Interviewer: The target is the TA system toxin CbtA family protein from Enterobacteriaceae: MKNDPVNPVPSGPASVDETDAWQRLLSCLLEQHFGLKLADTPFTDREVIREYIEAGIPLTDAVNFMVDRLGLVRISGTPYHWQEQTSYISAMDILEAMRAMDM

The starting antibody Fv, with heavy (HC) and light (LC) chains each numbered sequentially, is: VH: EVQLVESGGGLVQPGGSLRLSCAASGFNISSYSIHWVRQAPGKGLEWVAYISPKRDTKSYADSVKGRFTISADTSKNTAYLQMNSLRAEDTAVYYCARDIKFPFGPNILFYWGQGTLVTVSS VL: DIQMTQSPSSLSASVGDRVTITCRASQSETYSFAWYQQKPGKAPKLLIYSTSYLKSGVPSRFSGSRSGTDFTLTISSLQPEDFATYYCQQDNNRPYTFGQGTKVEIK

The two are predicted to dock like this:
Amino acid sequence: MKNDPVNPVPSGPASVDETDAWQRLLSCLLEQHFGLKLADTPFTDREVIREYIEAGIPLTDAVNFMVDRLGLVRISGTPYHWQEQTSYISAMDILEAMRAMDM
Amino acid sequence: EVQLVESGGGLVQPGGSLRLSCAASGFNISSYSIHWVRQAPGKGLEWVAYISPKRDTKSYADSVKGRFTISADTSKNTAYLQMNSLRAEDTAVYYCARDIKFPFGPNILFYWGQGTLVTVSS
Amino acid sequence: DIQMTQSPSSLSASVGDRVTITCRASQSETYSFAWYQQKPGKAPKLLIYSTSYLKSGVPSRFSGSRSGTDFTLTISSLQPEDFATYYCQQDNNRPYTFGQGTKVEIK
């Protein structure tokens, strides 16, 4: 098992279905956790999303770039989560969003 | 797939000129920043030049300012580095590199070419 | 211009060692930082971008962090394929300067 010589590069642009799913999940995470609309981000441009997917940048990283750059803070409304003192989105947050969207 | 292929390197006398090419495939060069980075033999990386996606901004390291010109030809999907008044200290492998569009962020060099060697020697 | 002072310039280490490489930025407002690995005869390869984010395919033993103007690359348990030269780069302000490099050699 090697970490470099086999580059899993797609044989073409990310599919429309793949970019659509990524965009819908991103929109859900931004609105749910930060009250931020997709329309206020560069991710309305599907070409940006396609580039991220093809570069292998996971959805968690994409959200967390915005947390870092914009100083995002999770909105209140999650009871009993004072141990969750981070604004960063985890893989668990992705899975919960996917379940909520029946994905 | 994103690829960058440099060409145009070679042996040149001090005071001479060369034009390096960075042929791009898998993307439109007009949509991304293109950088040139060089590495003298046995030395570290030195950023050389940058051209913005809209081509309205070009920037150069002080060591090459006034002598080197970065440009791009969208019809050929190729960026160029015109090097004039070459000096021995310009001897290096020259890499072109492309950013990824980063929301609210800087230019990060995700993709690199293989490099082309420029030797400036009498 | 933002100067990047990378230390150490070289180090010797054994497989399994924890390795730490530091870059210090000359200006406190530096927010964007990358780490590259380069093996002889090859182009540099991006490892970490935006200070702490791992590029896809890079092993999790690599991590990046920041404290003030000090930016750190850590390899938690060095492997044979990690013997290489490492460069930091700020790309917050032009010119997008690199550190001078750190060569990691087998002890």

Designer: All structures and binding effects here are computed, not measured, and may be mistaken.

Interviewer: Take HC F to I at position 102 and LC T to D at position 30. Which is predicted to bind more tightly, variant or start?

Designer: The variant, by far, so it becomes the reference we build on. The start has no reliable pose, whereas HC I102 now rests against target Y52 and I57. LC D30 makes no lasting contact, so isoleucine's hydrophobic fit may matter more, though neither replacement is isolated.

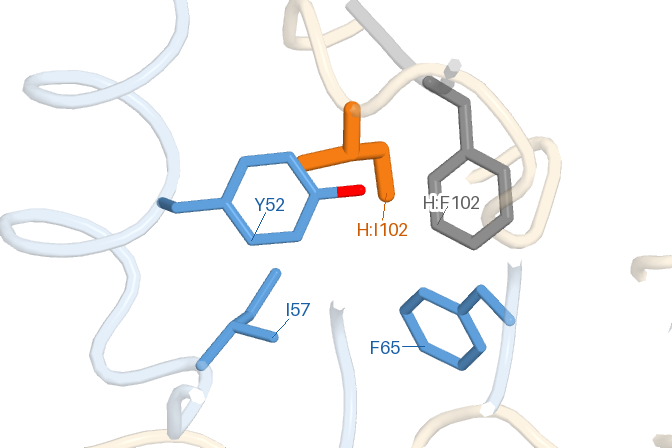
HC F to I at position 102, old side chain gray and new orange, with target Y52, I57 and F65 in blue. Throughout, dashed lines are the polar contacts of just the one model drawn; a bond that most other predictions lack is treated as absent in the text.

Interviewer: Are HC I to M at position 102, LC S to Y at 50 and LC Y to F at 53 predicted to strengthen or weaken binding?

Designer: To weaken it greatly. No dependable pose remains. The replacements alter residues facing target Y52, I57, D61 and F65, and any could be responsible.

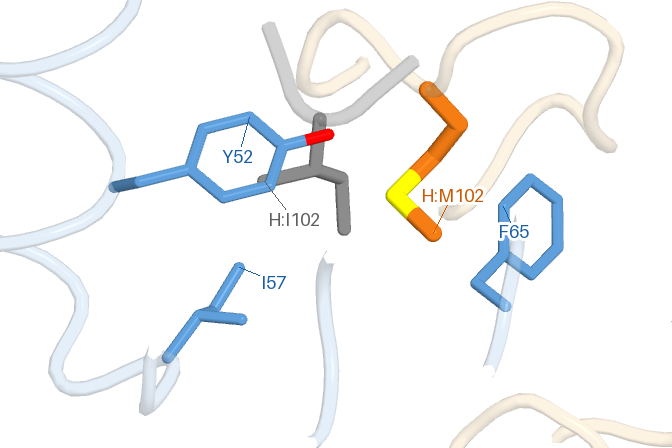
HC I to M at position 102, with target Y52, I57 and F65.

Interviewer: Could HC G to L at position 105, HC P to T at 106 and LC Y to F at 49 cost some grip?

Designer: Yes, the modelled grip loosens. HC L105 reaches target F65, but HC T106 gives up proline's contact there. Lacking a hydroxyl, LC F49 loses the hydrogen bond to target D61.

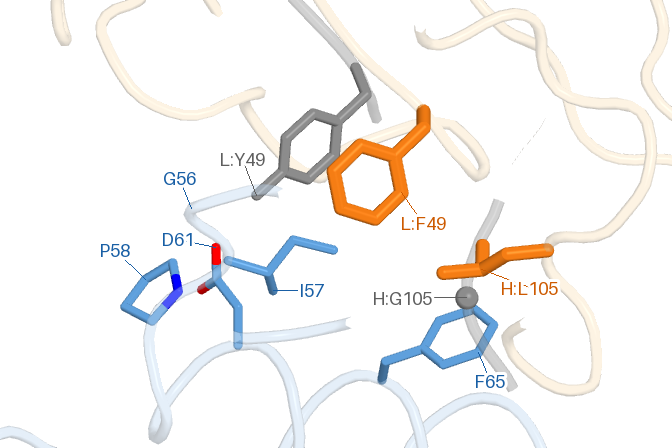
LC Y to F at position 49 and HC G to L at 105, with target I57, D61 and F65.

Interviewer: Are HC P to G at position 106 and HC N to A at 107 harmful or helpful?

Designer: Neither, by prediction, so the reference stays. Proline's contact with target F65 disappears, and HC position 107 stays disengaged. HC I100 gains target Y52 and I57, perhaps offsetting losses.

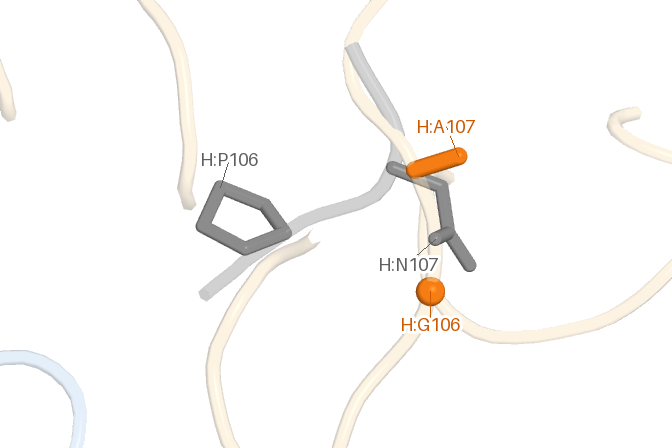
HC P to G at position 106 and N to A at 107, with the old binder overlaid on the new pose.

Interviewer: With HC G to V at position 105 and LC Y to V at 49, does variant or reference bind more tightly?

Designer: The reference is predicted to. The smaller LC V49 touches target A55 instead of I57, F65 and D61. HC V105 gains packing, but the binder shifts and loses contacts with target E51.

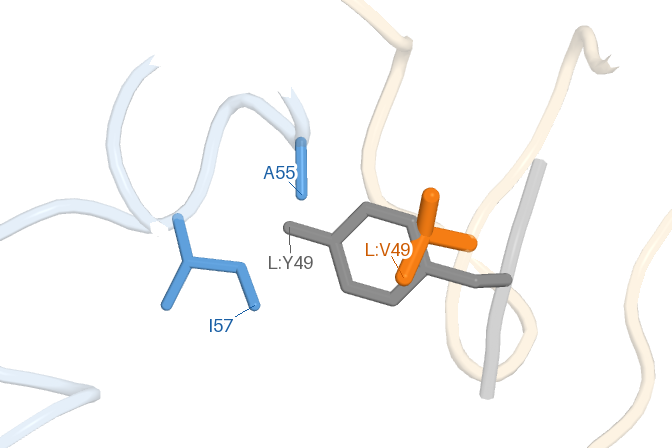
LC Y to V at position 49, overlaid on the new pose, with target A55 and I57.

Interviewer: Should LC S to R at position 52 and LC D to Y at 91 strengthen or weaken binding?

Designer: They are predicted to strengthen it, and both enter the reference. Where serine has no steady partner, the long, positive LC R52 forms a salt bridge with target D68 and both hydrogen-bonds to and leans on target Y88. LC position 91 stays disengaged, making arginine the likelier contributor.

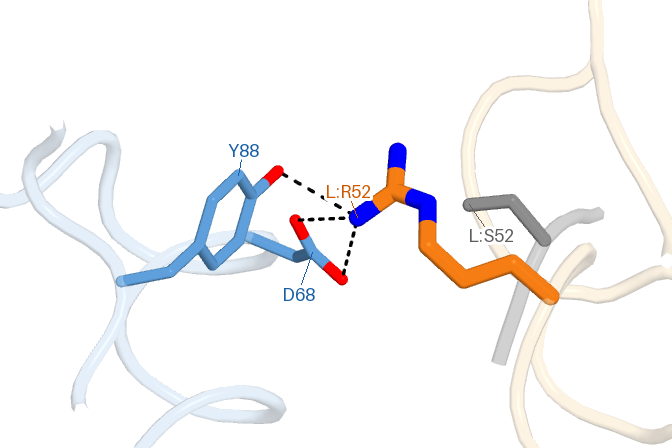
LC S to R at position 52, overlaid on the new pose, with target D68 and Y88.

Interviewer: Could HC G to K at position 105 and HC Y to S at 111 loosen the grip?

Designer: Yes, the predicted grip loosens sharply, leaving no trustworthy pose. Lysine may be repelled by nearby target R69, and serine is probably too short to keep tyrosine's hydrogen bond to target E51.

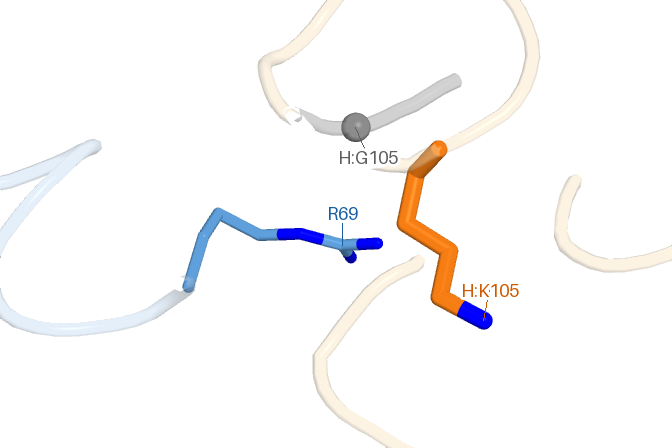
HC G to K at position 105, overlaid on the earlier pose, with target R69.

Interviewer: Do HC R to K at position 98, LC R to Y at 52 and LC L to R at 54 harm or help?

Designer: Neither, in the prediction, so none is kept. HC K98 preserves the salt bridge to target E51, and LC position 54 still only brushes target D61. LC Y52 loses the bridge to target D68, and the contacts don't explain why that is tolerated.

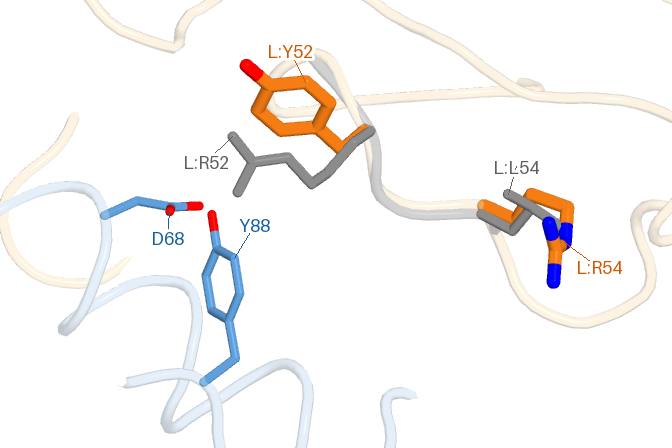
LC R to Y at position 52 and L to R at 54, with target D68 and Y88.

Interviewer: Compare the reference with HC I to T at position 100, HC F to I at 110 and LC S to R at 56. Which binds more tightly?

Designer: The reference, as modelled. LC R56 gains contacts, including a salt bridge to target E18, but the pose moves. HC T100 loses target Y52 and HC I110 loses target I57, suggesting that hydrophobic packing matters more.

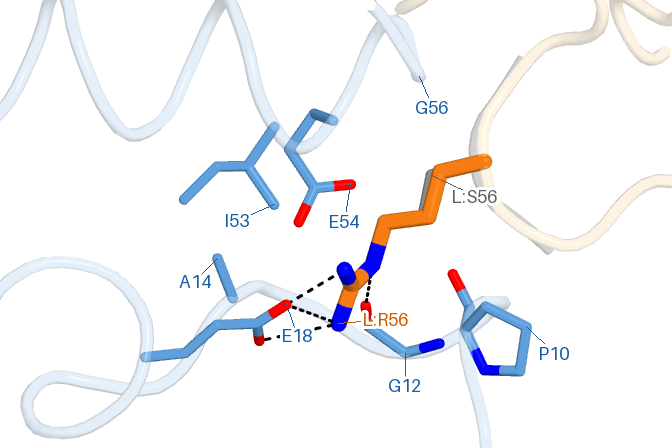
LC S to R at position 56, overlaid on the new pose, with target P10, G12, E18, I53 and E54.

Interviewer: Would HC I to Y at position 102, HC Y to V at 111 and LC Y to F at 49 strengthen or weaken predicted binding?

Designer: Weaken it severely, with no convincing pose. Valine cannot keep the hydrogen bond to target E51, and the other replacements may disturb packing around target F65.

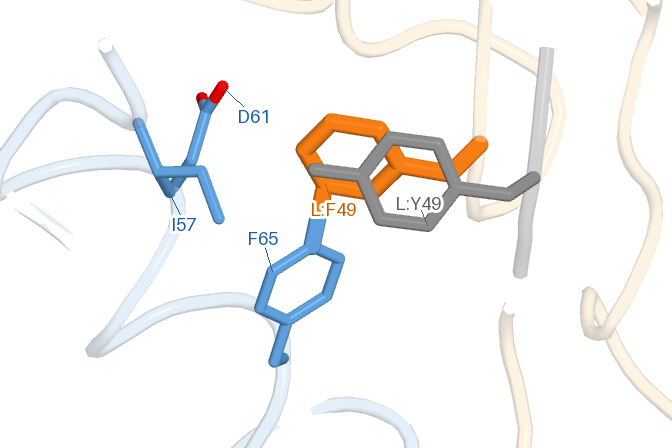
LC Y to F at position 49, with target I57, D61 and F65.

Interviewer: Might HC G to R at position 105, LC Y to N at 31 and LC Y to K at 53 cost grip?

Designer: Yes, a large loss is predicted, and the pose becomes uncertain. The removed tyrosines together cover target D61, N64, F65 and D68, while arginine may repel target R69.

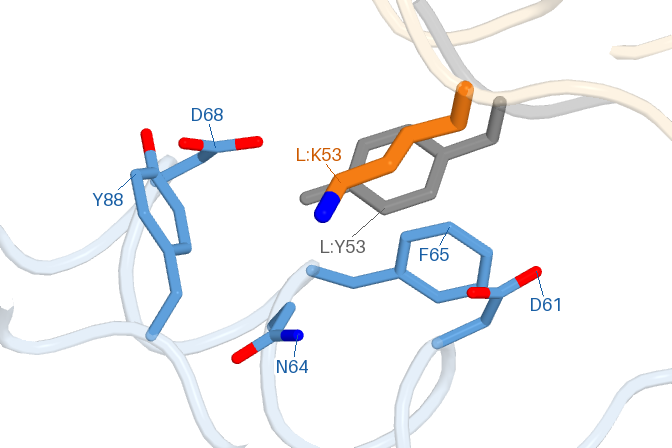
LC Y to K at position 53, overlaid on the earlier pose, with target D61, N64, F65 and D68.

Interviewer: Are HC N to T at position 28, HC P to G at 106 and LC S to D at 32 harmful or helpful?

Designer: Helpful, by prediction, and all three join the reference. The negative LC D32 turns serine's hydrogen bond with target R69 into a salt bridge, a plausible source of the gain. The replaced HC positions make little or no contact, although HC R98 gains a bridge to target E54.

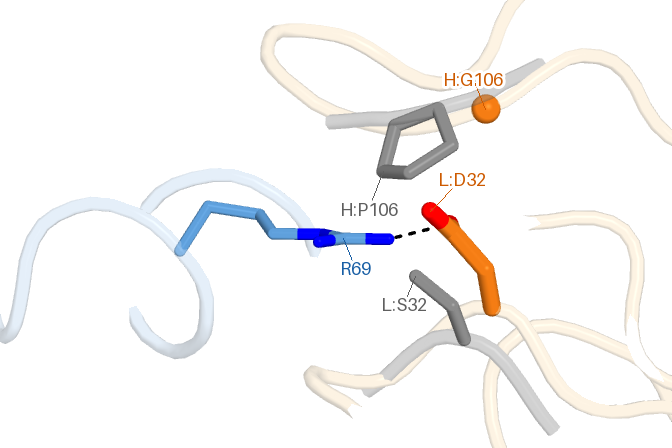
LC S to D at position 32 and HC P to G at 106, with target R69.

Interviewer: With LC L to Y at position 54 and LC S to D at 56, which is predicted to hold tighter, variant or reference?

Designer: Neither; they look equivalent, so the reference stands. Before and after, these positions only graze the target, near D61 and G56.

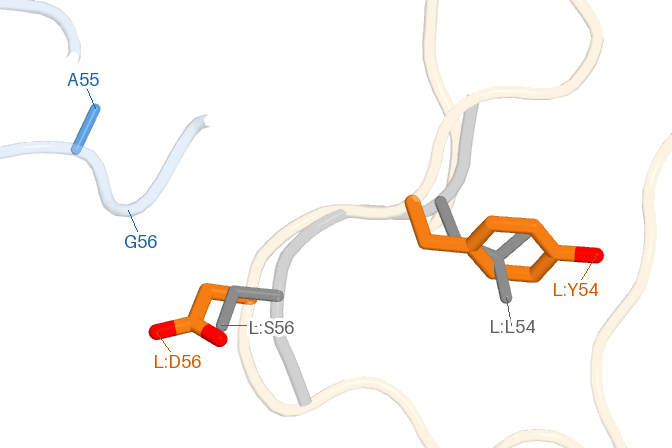
LC S to D at position 56 and L to Y at 54, with target A55 and G56.

Interviewer: Do HC I to V at position 29 and HC Y to H at 32 strengthen or weaken binding?

Designer: Predicted binding stays about the same, and neither is kept. HC H32 trades packing against target E51 for a hydrogen bond to it. HC position 29 has no steady contact either way.

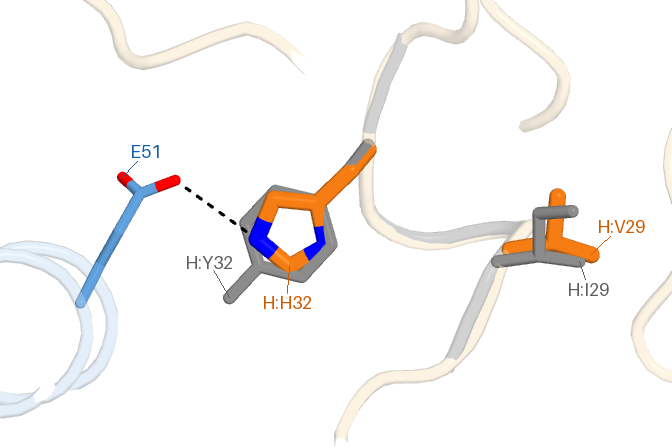
HC Y to H at position 32 and I to V at 29, with target E51.

Interviewer: Could HC F to L at position 104, HC F to R at 110 and HC Y to F at 111 reduce the grip?

Designer: Yes, the computed grip falls steeply. HC L104 loses target P42 and M66, HC R110 gives up packing against target A55 and I57, and HC F111 loses already faint contacts. The original phenylalanines probably cover those nonpolar patches better.

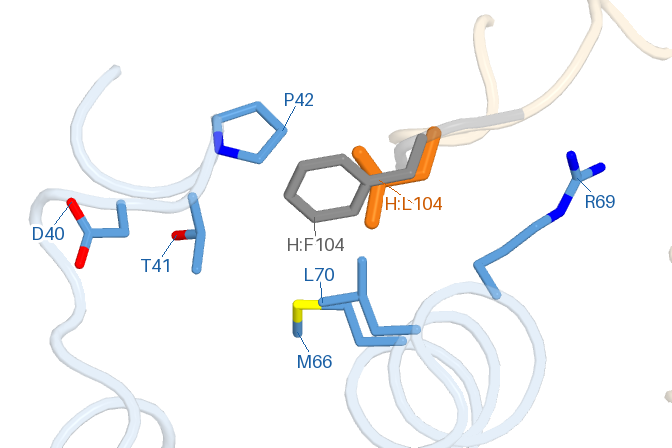
HC F to L at position 104, with target P42, M66, R69 and L70.

Interviewer: Would HC I to Q at position 102, LC L to W at 54 and LC S to D at 56 harm or help?

Designer: Harm, the prediction suggests. Polar HC Q102 only skims target F65, where isoleucine sits snugly. Both LC positions remain peripheral, so glutamine is the likelier cause.

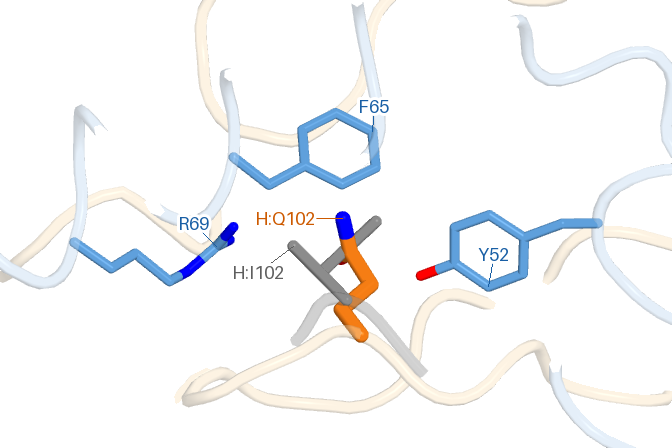
HC I to Q at position 102, with target Y52, F65 and R69.

Interviewer: Compare HC R to N at position 98 plus LC Y to F at 49 with the reference. Which binds more tightly?

Designer: The reference is expected to. Short, neutral HC N98 loses the salt bridges to target E51 and E54. LC F49 keeps target F65 and adds I57, which points toward the missing charge without proving it.

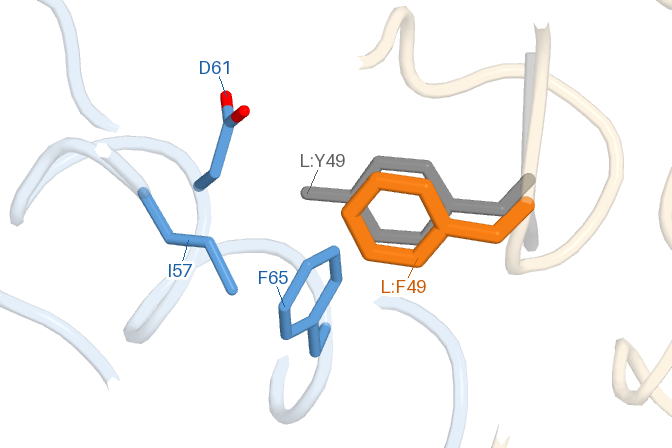
LC Y to F at position 49, with target I57, D61 and F65.

Interviewer: Which design is best overall?

Designer: The one carrying HC T28, I102 and G106 with LC D30, D32, R52 and Y91, predicted to bind far better than the start: VH: EVQLVESGGGLVQPGGSLRLSCAASGFTISSYSIHWVRQAPGKGLEWVAYISPKRDTKSYADSVKGRFTISADTSKNTAYLQMNSLRAEDTAVYYCARDIKIPFGGNILFYWGQGTLVTVSS VL: DIQMTQSPSSLSASVGDRVTITCRASQSEDYDFAWYQQKPGKAPKLLIYSTRYLKSGVPSRFSGSRSGTDFTLTISSLQPEDFATYYCQQYNNRPYTFGQGTKVEIK

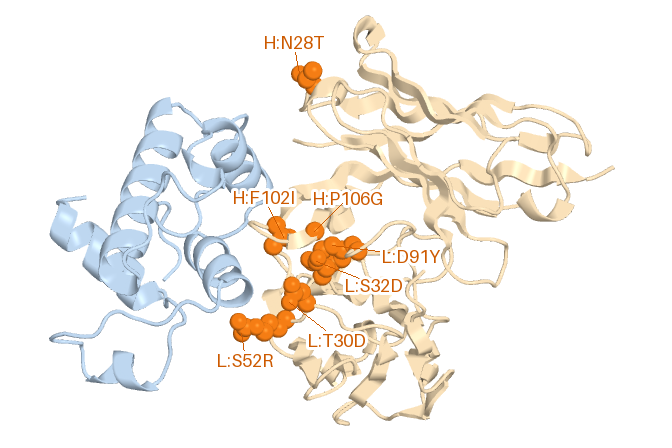
The final complex, target pale blue and binder pale orange, with side chains that differ from the start as orange spheres.

Interviewer: What does this target want from a binder?

Designer: The predictions favor a hydrophobic center, with HC I100, I102, P103, F104 and F110 covering target P42, Y52, I57, F65 and M66. LC Y49 and Y53 add rings against target F65, and LC Y31 against target D68 and R69.

Around that, they favor complementary charges: HC R98 for target E51 and E54, and LC D30 and D32 for target R69. LC R52 pairs with target D68, though a variant with tyrosine there fares similarly.

They disfavor making the center smaller or more polar, enlarging HC G105, neutralizing HC R98, or replacing LC Y49, LC Y53 or HC Y111. Those replacements always come with others, so each warning is an inference.